# Substitutions in a minibinder against an Xcc1710-like domain

The target was a bacterial Xcc1710-like domain-containing protein.

Target sequence: MKLHSPATVGLLAITSYDAGHIAVNGRRLTKSFLLTPHRLIEDWPPDSLDSVTESDLQAVADLDCPIVLLGTGPRQRFPAPALLRALAERRIGVEVMDSGAACRTYNVLMAEGRDVAAVLIIECAN

Starting minibinder sequence: MTYEEFLKLSREEKKEVLKEKMKEGLEYYKQFKEEGIDVPPGFIAMGYFPVTFYELRDEILKELQ

Folding the sequences together gives this model.
């Protein structure tokens, strides 16, 4: 008898992280990216919270996840409220934390079967 | 404080830690209101910790209001 399809099988998990890298299913990423349990989006341009535009967060809103984890890089920082307008208008829940905390929280929520998006800022200057 | 350290706390100790984090979030929430940006209930959620703490969030919000 074969057992298959544990809750995380076929899903995108964060497998390691540090200040300069985050690995998804063993693949190391050194630039900021968006992550859901089903999608890895690497062409997300910001390299710090200061470079995030409303258009960048519109792309996050368009993922249509009810929960967004905003990983702001090495330190937790609250963005200007106007940046979150698209998320607020769609009534998407936003949790703001450093990127390491976002990695840990994403894995917990993903393993619970939650529909979550992580915004994972990696700052190049480190 | 690490997530593992937080998990070892009692329910009341967890509530106190989350309460301090939520005060920061409530100050940020006021900025949305000042800028006229309508935000739904629960828009500013506690970072760092899993969904199982949403029950505590509602209790804390009642205590801080």
């Amino acid at each position: 008898m074969k057992l298959h399809s544990p809750a995380t099988v076929g899903l995108l998990a964060i497998t390691s992280y540090d200040a300069g890298h985050i690995a998804v299913n063993g693949r190391r990423l050194t630039k900021s990216f968006l992550l859901t349990p089903h999608r890895l989006i690497e062409d997300w341009p910001p390299d710090s919270l200061d470079s995030v535009t409303e258009s960048d967060l519109q792309a996050v809103a368009d993922l249509d996840c009810p929960i967004v984890l905003l990983g702001t890089g090495p330190r937790q920082r609250f963005p200007a409220p106007a940046l979150l307008r698209a998320l607020a208008e769609r009534r998407i829940g936003v949790e703001v934390m450093d990127s390491g905390a976002a990695c840990r929280t994403y894995n917990v929520l993903m393993a619970e079967g939650r529909d979550v998006a992580a915004v994972l800022i990696i700052e190049c200057a480190n | 404080m690490t997530y593992e350290e937080f998990l070892k706390l009692s329910r009341e100790e967890k509530k106190e830690v989350l309460k301090e984090k939520m005060k920061e979030g409530l100050e940020y929430y006021k900025q949305f209101k000042e800028e006229g940006i309508d935000v739904p209930p629960g828009f500013i959620a506690m970072g760092y910790f899993p969904v199982t703490f949403y029950e505590l969030r509602d209790e804390i919000l009642k205590e801080l209001q």

All structures and binding outcomes described here were predicted by computation, and none was measured.

Design 1. With Y54R in the binder, the complex was predicted to form about as readily as with the parent sequence, the best design so far and here the starting one. Y54, on binder helix 3, had only grazed target E95. The arginine lay near target R114, a like charge, and apparently found little to gain there. Although binder F43 added a contact with target I92, the substitution was not kept.

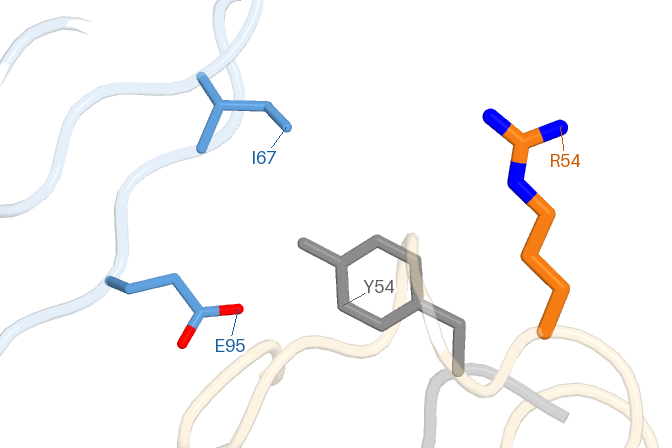
Y54R beside target I67 and E95, with the old side chain gray, the new one orange and target residues blue. Each close-up shows one of several predicted models, with close polar atoms joined by dashes; only those that persist from model to model count as bonds in the text.

Design 2. Once A45T was introduced, the modelled interaction persisted essentially unaltered. A45, in the loop between binder helices 2 and 3, had brushed target V94 and E95. The larger threonine rested against E95, and binder Y3 met target M1, but these contacts brought no evident benefit. Alanine was retained.

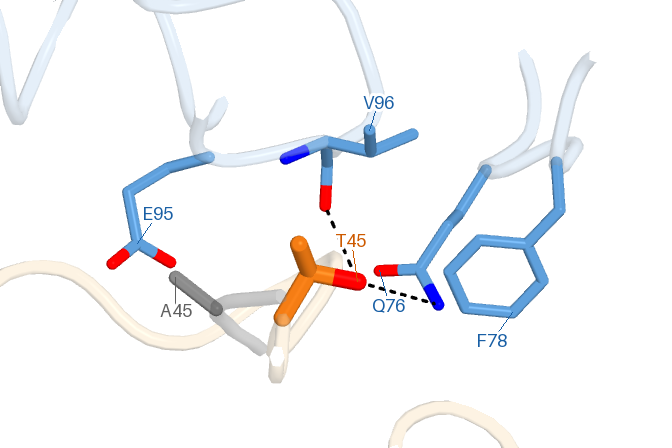
A45T with target Q76, F78, E95 and V96, the old binder overlaid on the new pose.

Design 3. Predicted binding with Y28F+E35I+A45L+F49Q held. In the parent sequence, Y28 on helix 2 lay against target F78, P79, P81 and L84 and hydrogen-bonded to the P79 backbone. Binder E35 also met target P81, while loop residues A45 and F49 made little or no contact. Phenylalanine preserved the ring of Y28 without its hydroxyl, but the variant could not be placed reliably, leaving its contacts unknown. It was set aside.

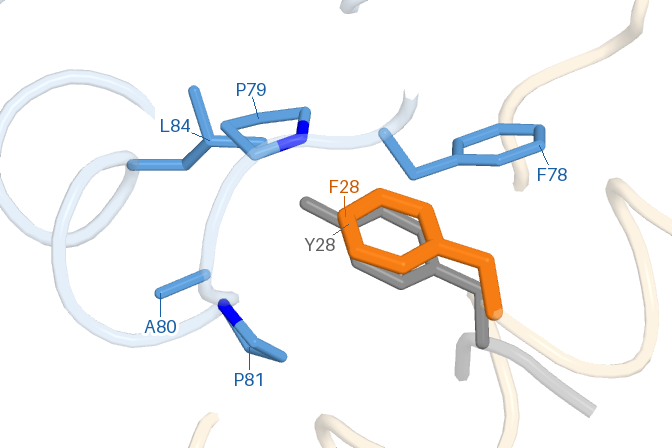
Y28F with target F78, P79, A80, P81 and L84.

Design 4. The E24L mutant was classified by prediction as affinity-neutral. E24, on binder helix 2, had made glancing contact with target Q76 and F78. Leucine might have suited the aromatic neighbor at the cost of a polar group for the glutamine, but no dependable model of the complex showed such a trade. Glutamate stayed.

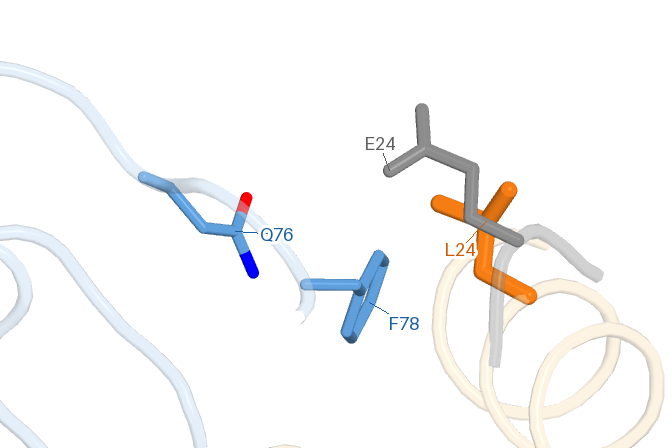
E24L near target Q76 and F78, the variant overlaid on the earlier design's pose.

Design 5. When F43R was applied to the binder, computed binding stayed flat. F43, in the loop, had lain against target A88 and V94. Arginine gave up that packing but preserved the main-chain hydrogen bond to V94, while binder M46 gained contact with target V96. The surviving bond and new contact may have made up for the missing ring. The parent sequence stood.

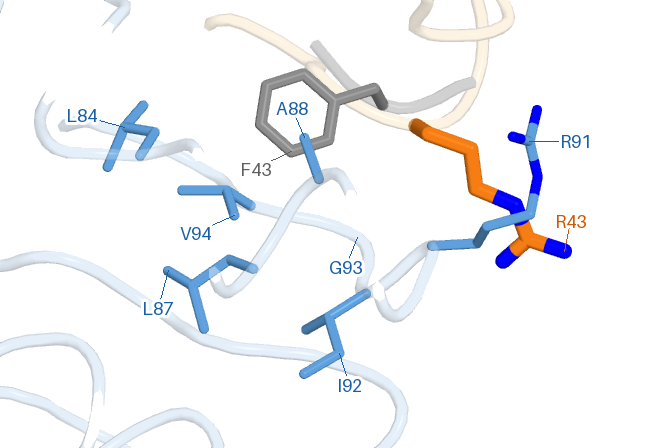
F43R among target L84, A88, R91, I92 and V94.

Design 6. Once Y28R+V39A+A45K+Y48F was made, the binder was expected to grip the target more loosely than the parent sequence did. The loop residues had made only light contacts: V39 with target A88, A45 with target V94 and E95, and Y48 with target D98 and A101. Replacing the well-packed binder Y28 with a charged residue was a plausible cause, although it was not isolated and the new binding geometry was uncertain. The set was discarded.

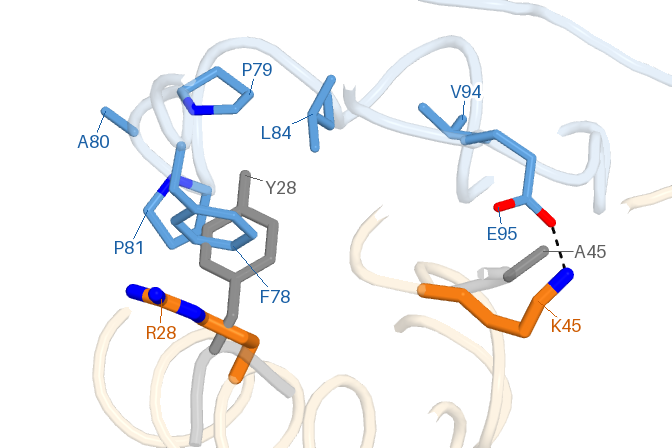
Y28R and A45K with target F78, P79, P81, L84, V94 and E95.

Design 7. With E35Y in the binder, the complex was predicted to form as readily as before. E35, on helix 2, had rested on target P81, and tyrosine extended that contact to target A82. Covering a little more nonpolar surface here seemed to be worth little, and the substitution was not adopted.

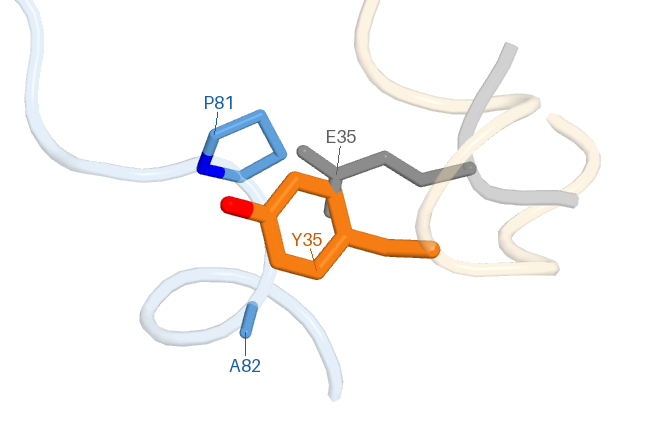
E35Y beside target P81 and A82.

Design 8. Once Y28N+F43M+A45S+G47A was introduced, the modelled interaction weakened. The binder lost the ring of Y28, which had covered the patch around target P81, and that of F43, which had met target A88 and V94. Binder A45 and G47 had merely skimmed the target strand spanning V94 to M97. Lost aromatic packing was a reasonable explanation, but without a trustworthy pose or separate tests no single substitution could be blamed. None was kept.

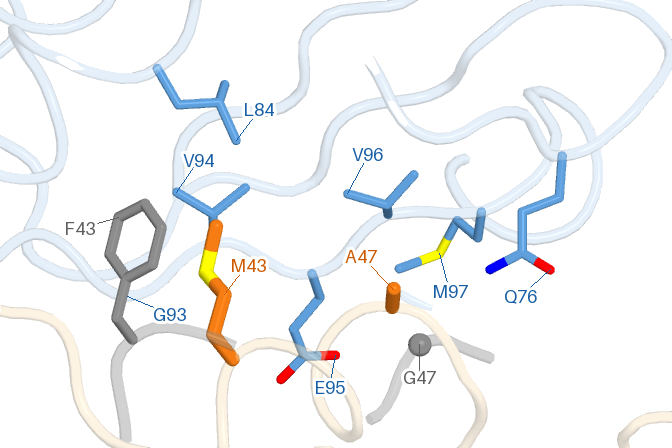
F43M and G47A with target L84 and G93 through M97, the variant overlaid on the earlier design's pose.

Design 9. Predicted binding with F43W held. Tryptophan offered a larger aromatic surface where binder F43 had met target A88 and V94. The pose was too uncertain to show whether that packing or the main-chain hydrogen bond survived. Together with F43R, the result suggested that this loop position tolerated quite different side chains. Phenylalanine remained.

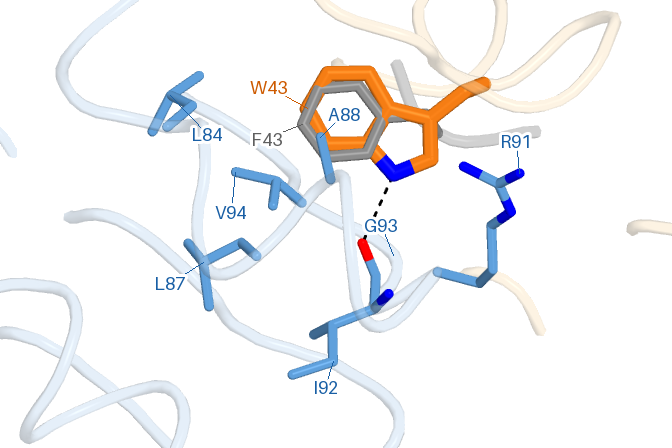
F43W among target L84, A88, R91, I92 and V94.

Design 10. The F49D mutant was classified by prediction as affinity-enhancing. Neither residue at this binder loop position touched the target consistently, so direct contact did not explain the gain. Elsewhere, binder E24 acquired a hydrogen bond to target Q76 and packing against F78, and binder Y3 met target M1. Exchanging a bulky hydrophobic group for a small charged one may have altered how the loop, and thus the binder, settled. F49D entered the parent sequence.

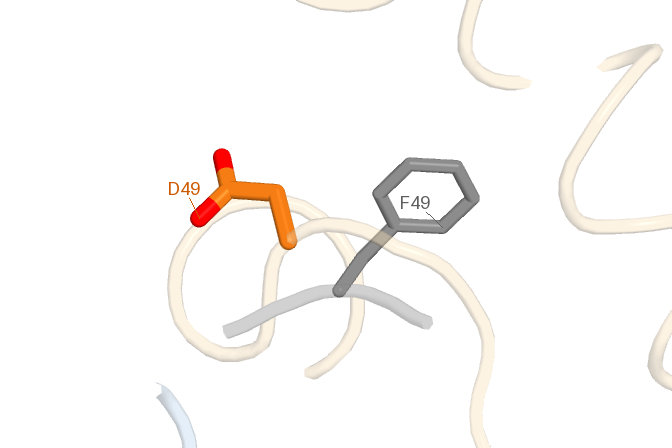
F49D, the old binder overlaid on the new pose, with no target residue near enough to draw.

Design 11. When A45N was applied to the new parent sequence, computed binding stayed flat. The loop alanine had lightly touched target V96, and asparagine instead grazed target E95. A backbone hydrogen bond between binder Y48 and target R104 disappeared. The added amide offered no net advantage by itself, and this design was not carried forward.

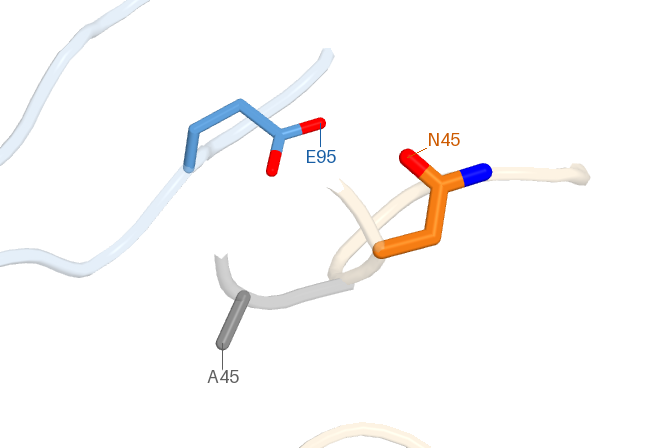
A45N beside target E95, the old binder overlaid on the new pose.

Design 12. Once E4D was made, the binder was expected to grip the target about as tightly as the parent sequence did. E4, on helix 1, had just reached target M1, whereas the shorter aspartate made no lasting contact. So marginal an interaction was apparently dispensable. The parent sequence was unchanged.

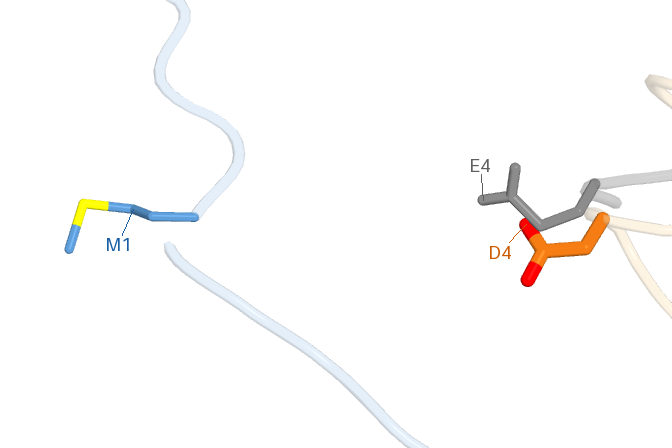
E4D near target M1.

Design 13. With G42N+F43L+A45N+Y54R in the binder, the complex was predicted to form more readily. On helix 3, Y54 had brushed target E95 and L109, whereas R54 formed a salt bridge with target E112, despite the nearby positive charge of R114. In the loop, F43L exchanged packing against target L84 and V94 for light contact with P66, I67 and E95. Binder N45 grazed target E95 rather than V96, position 42 showed no stable side-chain contact, and binder Q31 gained contact with target P81. A45N and Y54R had each been neutral alone, the latter before F49D, so the gain may have depended on context or on the other substitutions. All four entered the parent sequence.

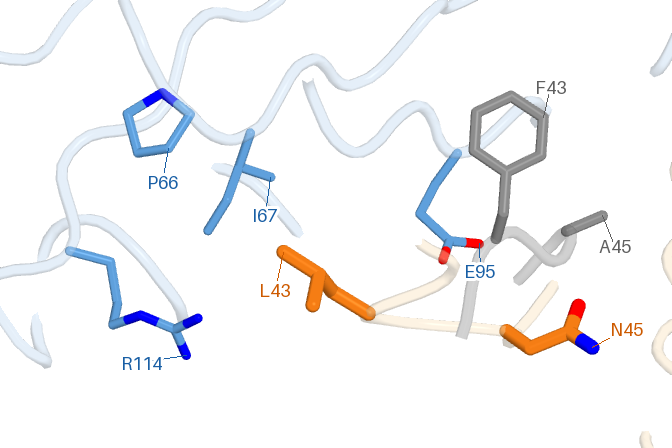
F43L and A45N with target P66, I67, E95 and R114, the old binder overlaid on the new pose.

Design 14. Once F32M was introduced, the modelled interaction strengthened greatly. F32, on helix 2, had contacted target P81 and L84, and methionine retained only P81. However, binder I37 now reached target L84, and binder V39 settled against target A88. Binder K21 also replaced E24 as the hydrogen-bond partner of target Q76. The slimmer, flexible side chain may have let the neighboring loop fit the target helix more closely than a rigid ring allowed. F32M was carried forward.

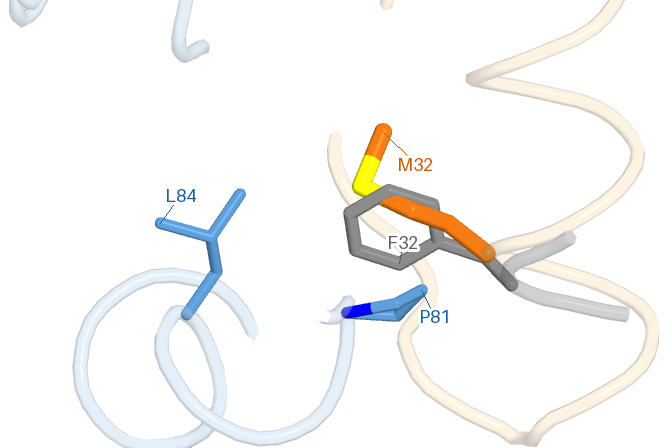
F32M beside target P81 and L84.

Design 15. Predicted binding with V51L worsened sharply. V51, on helix 3, had scarcely touched target V108, while leucine pressed against T105, V108 and L109. Elsewhere, binder K21 lost its hydrogen bond to target Q76, and binder V39 lost its packing with target G93 and V94. The extra bulk may have wedged the binder out of position, gaining local contact at the expense of the wider fit. Valine was retained.

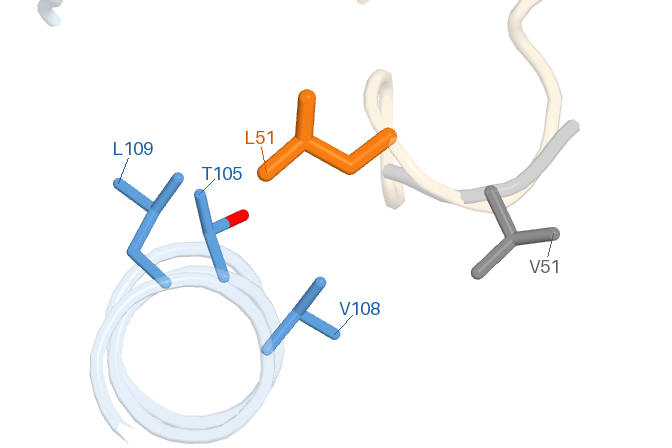
V51L with target T105, V108 and L109.

Design 16. The M46I mutant was classified by prediction as strongly affinity-reducing. Both side chains only brushed target Q76, and the contacts did not account for the loss. Isoleucine, branched close to the backbone, may have disfavored the shape of the binder loop, though this remained conjecture. Methionine stayed.

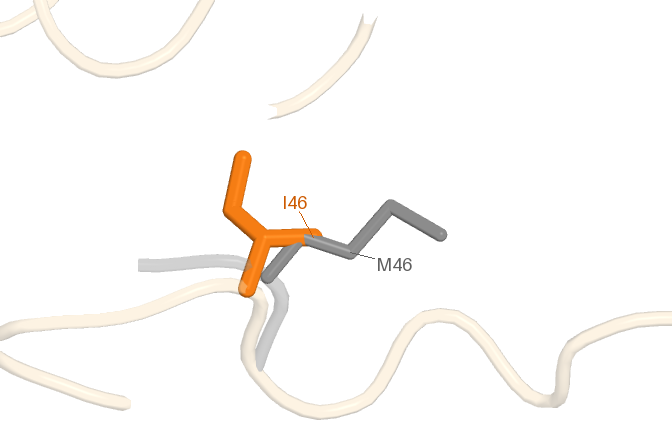
M46I, with no target residue close enough to be drawn.

Design 17. When E27A was applied to the binder, computed binding stayed flat. Neither glutamate nor alanine at this helix 2 position engaged the target steadily. Both residues suit a helix, which probably made the exchange harmless. It was not adopted.

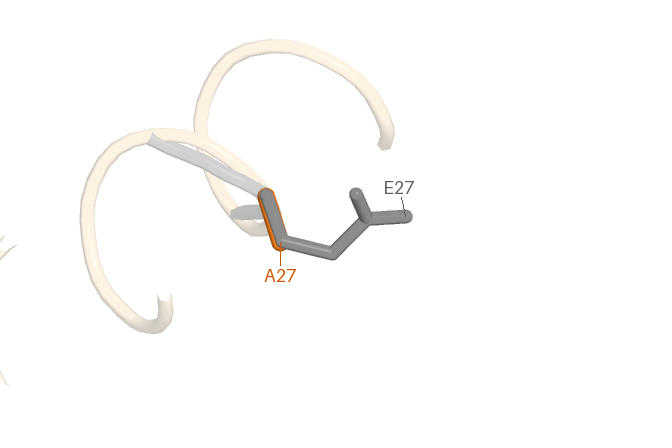
E27A, with no target residue within drawing range.

Design 18. Once R57K was made, the binder was expected to hold the target about as tightly as the parent sequence did. The substitution conserved a positive charge on helix 3, where neither side chain had a regular partner on the target, so little was likely to change. Arginine remained.

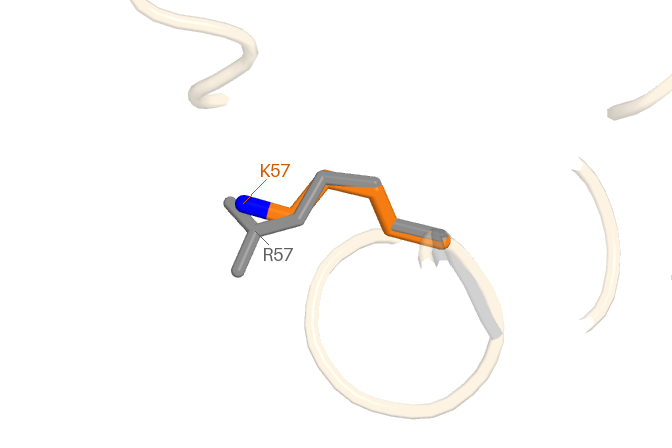
R57K, with no target residue near enough to show.

Design 19. With Q31E+E35D+P40I+R54K in the binder, the complex was predicted to form far less readily. On helix 2, position 31 lost contact with target P81, and the shortened D35 only grazed it. Loop residue P40 had fitted against target R91, I92 and G93, but isoleucine kept only R91. K54 did not reproduce the salt bridge to target E112. Binder K21, I37 and V39 also lost their respective contacts with target Q76, L84 and G93. New packing of binder M32, N42 and L43 against target L84, I67 and E95 evidently failed to compensate. The damage could not be assigned to one substitution, and the set was rejected.

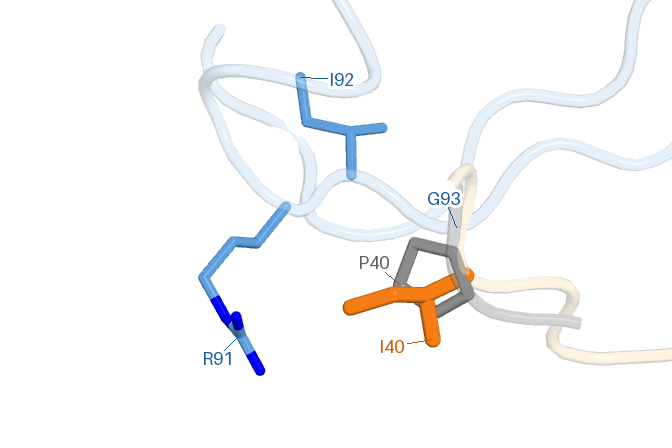
P40I beside target R91, I92 and G93.

The best sequence overall was design 14, which carried F32M+G42N+F43L+A45N+F49D+Y54R. It was predicted to bind far better than the starting minibinder, and its interface was modelled with confidence.

Final sequence: MTYEEFLKLSREEKKEVLKEKMKEGLEYYKQMKEEGIDVPPNLINMGYDPVTFRELRDEILKELQ

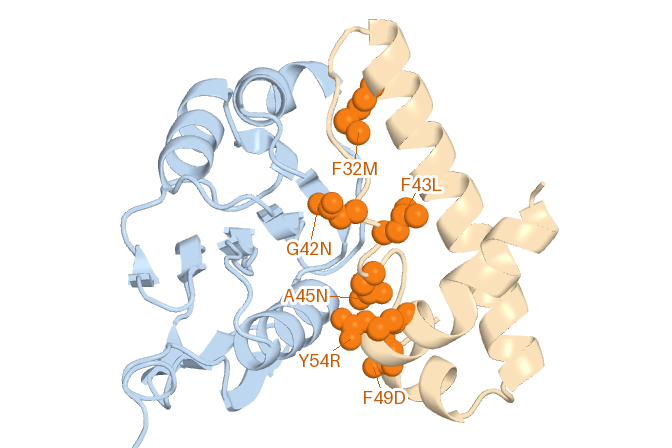
The whole final complex, with the target pale blue, the binder pale orange and side chains that differ from the start as orange spheres.

The predictions favored a binder whose helix 2 covered the nonpolar patch at target F78, P79, P81 and L84. Binder Y28 supplied a ring and a hydrogen bond there, with Q31, M32 and E35 gathered around target P81 and K21 bonded to target Q76. Flexible methionine was clearly preferred to phenylalanine at position 32. An aromatic residue at 28 seemed desirable, although the evidence came only from combined substitutions.

In the favored loop, hydrophobic I37, V39 and P40 followed the target surface from P81 to V94, and I44 lay against target I67, E95 and L109. Binder residues 42 to 45 made backbone hydrogen bonds with target E95, supported by bonds from binder Y29, N45 and Y48 to target V94, T105 and R104, respectively. Aspartate was preferred to phenylalanine at binder position 49, despite having no steady partner. On helix 3, P50 rested against target R104, T105 and V108, and the long, cationic R54 reached target E112.

The predictions argued against enlarging binder V51 to leucine, replacing M46 with isoleucine, or disturbing Q31, E35, P40 and R54 together. They favored side chains that let the whole interface fit, and additional contact at a single position was no assurance of a gain.